The target is ribosomal protein S8 from Prototheca, or possibly one domain of it. The binding site centres on a β-strand and takes in neighbouring strands, loops and part of a helix.

Target sequence: MSSSLTKFQTAIITLKNNLSIKKKLYVLPYTKLIKTTLILAQNAGFIRNVLVVKLSKTKKIILYKQKYVKNKSLINNIVFYSKPGKRFYIKKKNIKNLPNRQITTYILSTNKGVLTDEEAILKNVGGELLISFN

Starting binder, an 89-residue minibinder: ESLAKKLKKEAKKAYKKKKKKGDKKKGKKAFKVAVPGYTFYFNKNGEYELELDLDDELDLDKKIARAIEIAQYLDSIEEIMAYIDEAFQ

In silico complex, binder last:
Amino acid sequence: MSSSLTKFQTAIITLKNNLSIKKKLYVLPYTKLIKTTLILAQNAGFIRNVLVVKLSKTKKIILYKQKYVKNKSLINNIVFYSKPGKRFYIKKKNIKNLPNRQITTYILSTNKGVLTDEEAILKNVGGELLISFN
Amino acid sequence: ESLAKKLKKEAKKAYKKKKKKGDKKKGKKAFKVAVPGYTFYFNKNGEYELELDLDDELDLDKKIARAIEIAQYLDSIEEIMAYIDEAFQ
Repeated sequence: MSSSLTKFQTAIITLKNNLSIKKKLYVLPYTKLIKTTLILAQNAGFIRNVLVVKLSKTKKIILYKQKYVKNKSLINNIVFYSKPGKRFYIKKKNIKNLPNRQITTYILSTNKGVLTDEEAILKNVGGELLISFN
Repeated sequence: ESLAKKLKKEAKKAYKKKKKKGDKKKGKKAFKVAVPGYTFYFNKNGEYELELDLDDELDLDKKIARAIEIAQYLDSIEEIMAYIDEAFQ
């Protein structure tokens, strides 16, 4: 229906809405961008048990579990940056200047793949700034 | 108990078969672990996914409900993945 970035934003909005809903397991639609972003969030410790499920030859979904501290989701907030109508790019020099990087993980789409801010600095690349988690 | 245990048993079986067949050290770990009703796939990128043996005529909502039902027993999958990753590296 929409561009790949639009599909990504819709899925992240669902993820954000899920933060206030306590379930054993959560569902998101599959694209490579959504899946890779969730894996990065899992590696950063925000969520767990990310799993791609193939329902048919042409249909996949993503399942995941949320992490909680004192009955609250470990993710406090998700911020959007790049949007289909207004893409947001950041040069490699400026990544280290992103606010609150000690508690916030930024997700970028780069020519070396979908990376966290820390990975992008290590690989010395800039790119499209998609979202952040804290 | 039964789903996670079956998956772990089948993963060990698939690993042993692949090791015996693969005297060549193919870097790719593309293989599958199958139990009745579902198959766990490891693709060429070291990623893994679950395929359910569902009736293609089942509507999407029922497929998703079945996937959720099975997936809530997947606490052991991370253990299975760690074992397979260690054994292949």

Every structure and outcome here is computed, and none has been confirmed by experiment. Target residues are always marked as the target's; all others belong to the binder.

At the start, the binder's third strand pairs with target V52 and K54 through backbone hydrogen bonds. Its second helix lies against target V27, L55 and I61 and reaches target N49 and K65. Each mutant is made from, and compared with, the best design so far, called the template.

## Mutant 1

Can L50F be made without losing predicted binding?

No, binding likely drops. L50, in the third strand, packs against target L51 and V53 while its backbone bonds to target V52 and K54. With phenylalanine there, no reliable pose emerges. The rigid ring may fit poorly where the strands meet.

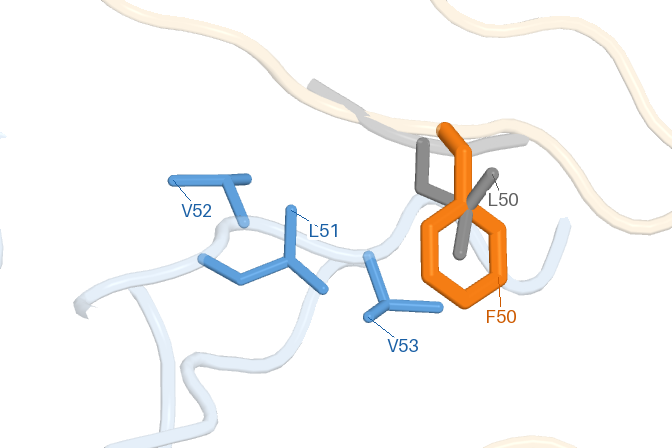
L50F near target L51, V52 and V53, with the old side chain gray, the new one orange and target residues blue. Throughout, dashed lines are the polar contacts of just the one model drawn; the text follows the consensus of the predictions, so the two can differ.

## Mutant 2

Are F40Y, L50Q and E51Y together predicted to improve on the template?

No, they are a predicted step backward, and the binder's placement becomes uncertain. In the template, F40 of the second strand grazes target L51, and E51 rests against target K54. A polar glutamine at the hydrophobic position 50 is a plausible cause, but the three replacements cannot be separated.

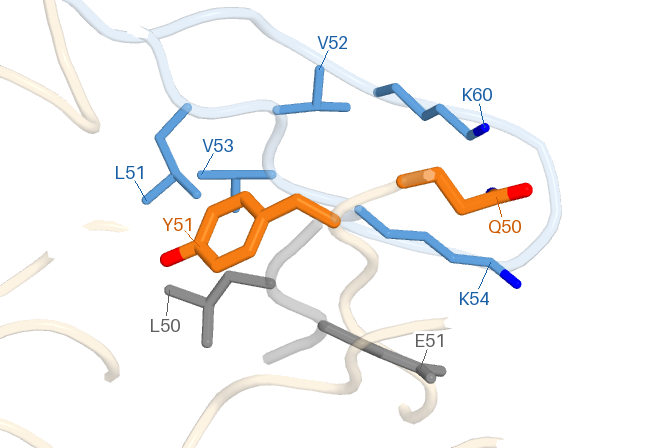
L50Q and E51Y, laid onto the earlier design's pose, with target L51 through K54 and K60.

## Mutant 3

What does L50K do to predicted affinity?

It lowers it, again leaving no dependable pose. Lysine brings a charge to the spot where leucine meets target L51 and V53. Taken with the phenylalanine and glutamine mutants, this suggests that the position needs both leucine's nonpolar character and its shape.

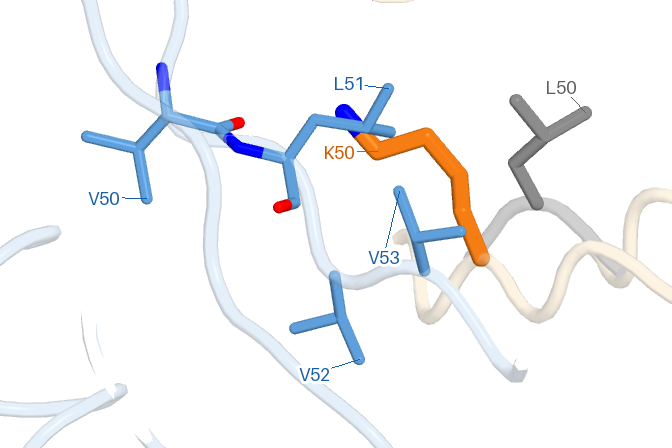
L50K, laid onto the earlier design's pose, with target V50 through V53.

## Mutant 4

Is predicted binding safe with E47K, E49V, L54W and I64V?

No, it is expected to fall, and the complex cannot be modelled with confidence. In the template, E47 and E49 of the third strand form salt bridges with target K35 and K60. Loop residue L54 touches target L55, and I64 in the second helix meets target V27 and I61. Losing both acids and adding a lysine probably suits this basic surface poorly, though the two size changes may also matter.

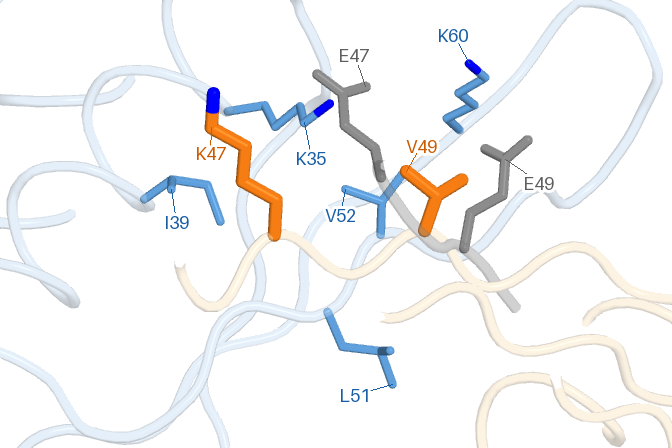
E49V and E47K with target K35, I39, L51, V52 and K60.

## Mutant 5

Does Y48F come out ahead of the template in the prediction?

Yes, it is a predicted improvement and becomes the template. Either ring at this third-strand position only brushes target L51 and V52. The gains lie elsewhere: L52 now meets target L55, and A71 and L74 reach target L25. Removing the hydroxyl may let the binder settle differently.

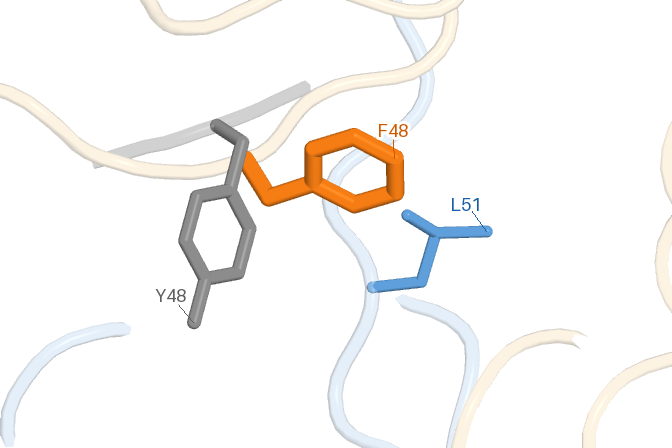
Y48F beside target L51.

## Mutant 6

How do L54E and I68M affect modelled affinity?

They lower it. Loop position 54 now has no lasting contact as either residue, and position 68, in the second helix, lies against target L25 and V27 both before and after. L60 and K63 gain contacts with target L55, while L74 leaves target L25. These mixed shifts do not explain the drop.

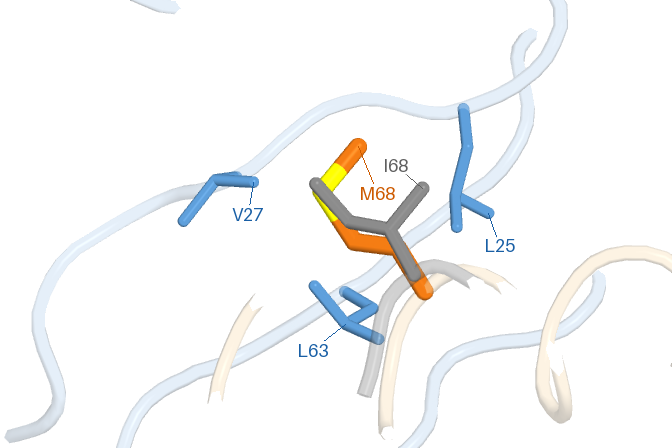
I68M with target L25, V27 and L63.

## Mutant 7

Can V33I and L60D go in without a predicted cost to binding?

Yes, binding should improve, and both enter the template. Position 33, in the first strand, stays off the interface. In the second helix, L60 merely rests against target K59, whereas aspartate keeps that contact and adds a salt bridge. The charge pairing is the likeliest benefit, although it is not tested alone. A71 and L74 lose touch with target L25.

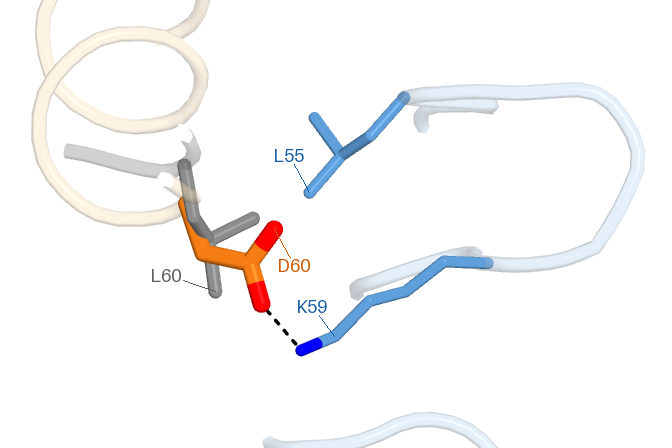
L60D with target L55 and K59.

## Mutant 8

Is I80V predicted to be an advance on the template?

No, the prediction is worse. Neither side chain at this second-helix position holds a contact with the target. K63 gains a hydrogen bond to the backbone of target L55, and I68 slips off target V27. The smaller valine may alter the binder's own packing, but the contacts give no clear cause.

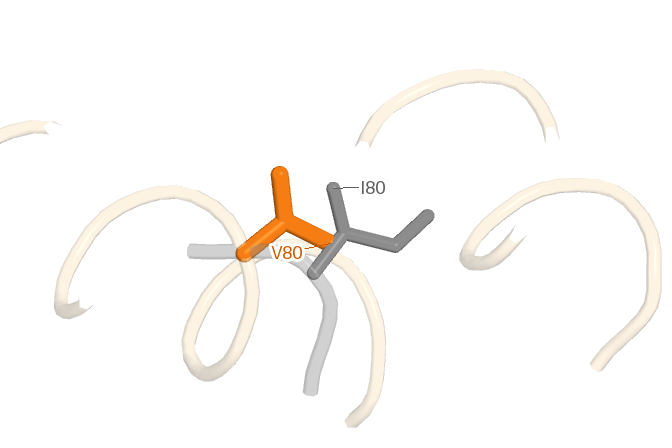
I80V, with no target residue close enough to be drawn.

## Mutant 9

What happens to computed affinity with K6M, K19Y, F40L and F42Q?

It rises, and all four are carried forward. Positions 6 and 19 in the first helix and 42 in the second strand make no regular target contact, and L40 touches target L51 less than F40 does.

The third strand, however, engages in new ways. E47 packs against target I39, F48 forms a backbone hydrogen bond with target V52, and E51 makes a salt bridge with target K54. Meanwhile L52 loses its backbone bond to target K54, D60 its packing against target K59, and I68 its contact with target V27. The benefit seems indirect and cannot be assigned to one replacement.

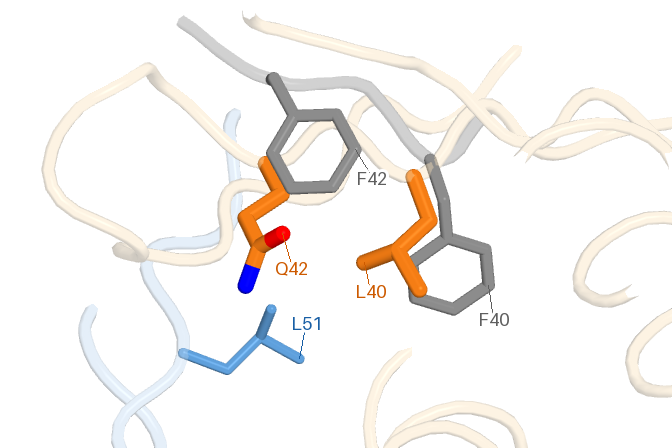
F40L and F42Q with target L51.

## Mutant 10

Is binding predicted to survive K62E, I68M and I84L?

Yes, it should hold about steady, so the template stays. All three sit in the second helix, but only position 68 meets the target. Isoleucine touches target L25, and the longer methionine also reaches target L63, with no net gain in this combination.

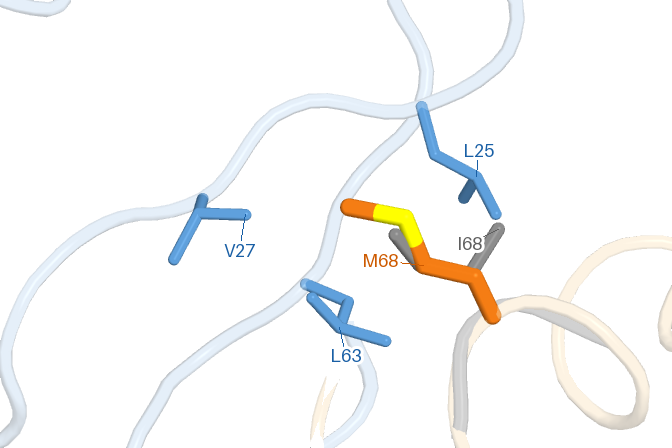
I68M with target L25, V27 and L63.

## Mutant 11

Do K5E, K18E and I68M give a better prediction than the template?

Yes, they improve it, and all three are kept. M68 again spans target L25 and L63, while E51 loses its salt bridge to target K54. The new glutamates in the first helix have no stable target contact, but a less positive binder may suit this lysine-rich target. Since I68M appears in worse, equal and better mutants, it cannot take the credit alone.

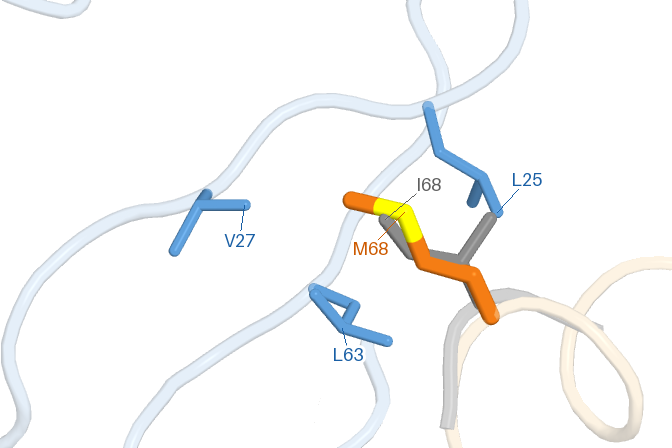
I68M beside target L25, V27 and L63.

## Mutant 12

What does K63Y do to expected affinity?

It lowers it sharply in the prediction, and no trustworthy pose remains. K63, in the second helix, both lies along target L55 and hydrogen-bonds to its backbone. Lysine's flexible chain and terminal amine suit that double role, which a stiff aromatic ring probably cannot reproduce.

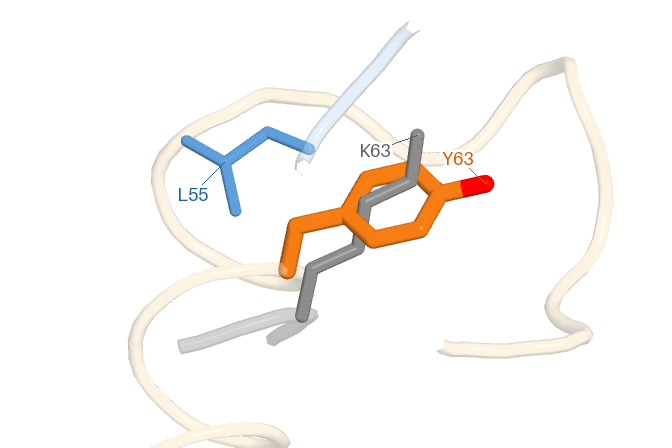
K63Y beside target L55.

## Mutant 13

Can F31Y be introduced without weakening predicted binding?

Yes, binding should stay roughly the same, and the template is unchanged. This first-strand position has no consistent target contact with either ring, which fits the added hydroxyl making little difference.

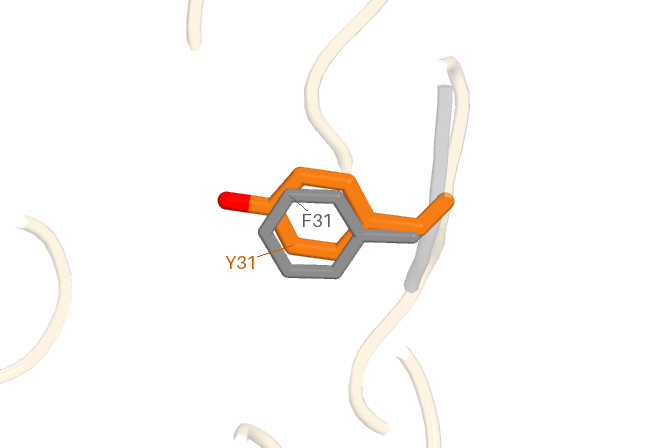
F31Y, with no target residue near enough to be drawn.

## Mutant 14

Is Y38F predicted to outdo the template?

Yes, it is a predicted step forward and becomes the template. Position 38, in the second strand, is off the interface before and after. Elsewhere, Q72 gains a hydrogen bond to target K65 involving the backbone, while E49 gives up its contact with target V52 and its salt bridge to target K60. The effect presumably passes through the binder's fold, but the contacts leave this open.

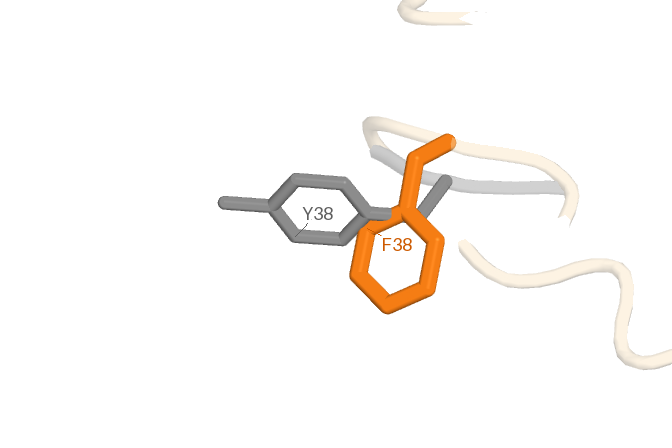
Y38F, with no target residue close enough to be drawn.

## Mutant 15

How does predicted affinity respond to E47D, E49D and D75T?

It falls steeply. D75, in the second helix, forms salt bridges with target R48 and K65 and a hydrogen bond with target N49. Neutral threonine only skims target N49 and K65, and the Q72 bond disappears too. The shorter D47 keeps the bridge to target K35 but no longer reaches target I39, while position 49 remains marginal. Losing the D75 network is the most likely cause, though it is not isolated.

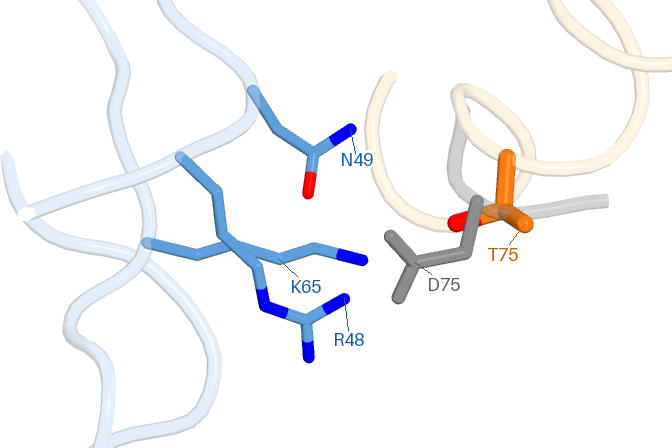
D75T with target R48, N49 and K65.

## Mutant 16

Can E47Y, F48L and D60E be combined without a predicted loss of binding?

No, binding likely weakens. Y47 lies against target K35, I39 and V52 but forfeits the salt bridge. L48 keeps the backbone bond to target V52, and E60 keeps the bridge to target K59 while adding packing there and on target L55. Elsewhere, E49 regains target V52, but L52 leaves target V53, M68 leaves target L63, and Q72 loses its bond. The added packing apparently fails to offset these losses.

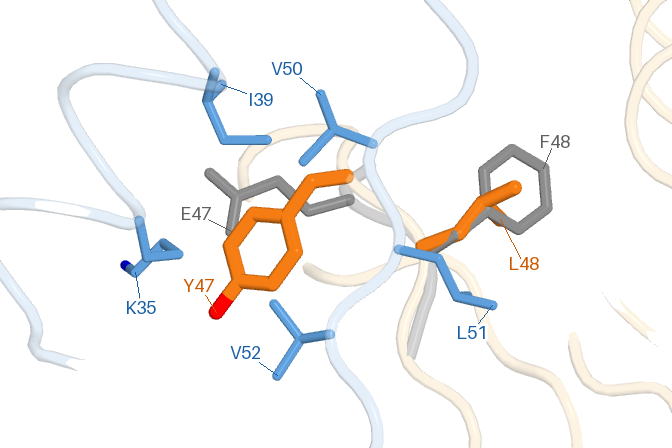
E47Y and F48L with target K35, I39, V50, L51 and V52.

## What the target wants

The best design overall is mutant 14, which carries K5E, K6M, K18E, K19Y, V33I, Y38F, F40L, F42Q, Y48F, L60D and I68M. Its modelled interface is confident, and it is predicted to bind far better than the starting design.

Its sequence: ESLAEMLKKEAKKAYKKEYKKGDKKKGKKAFKIAVPGFTLYQNKNGEFELELDLDDELDDDKKIARAMEIAQYLDSIEEIMAYIDEAFQ

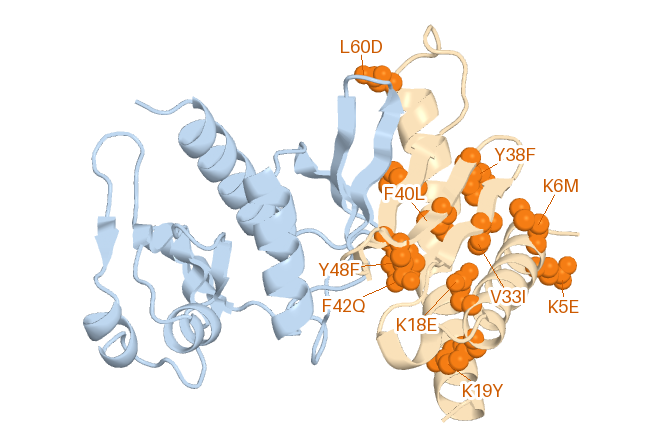
The whole final complex, with the target pale blue, the binder pale orange and side chains that differ from the start as orange spheres.

The predictions favor a strand that pairs with target V52 and K54 through the backbones of F48 and L50, with L50 and L52 covering target V53. Alongside it, the helix supplies nonpolar side chains: I64 against target L55 and I61, A67 against target V53, and M68 and A71 against target L25. K63 provides both packing and a hydrogen bond at target L55.

Around this core, the predictions favor acids facing the target's basic residues: E47 at target K35, D60 at target K59, and D75 between target R48 and K65. Phenylalanine is preferred to tyrosine at 38 and 48, although neither position packs closely on the target.

They argue against aromatic, polar or charged replacements of L50, and against tyrosine at 63. On the evidence of combined replacements only, they also disfavor removing the charge at 47 or 75.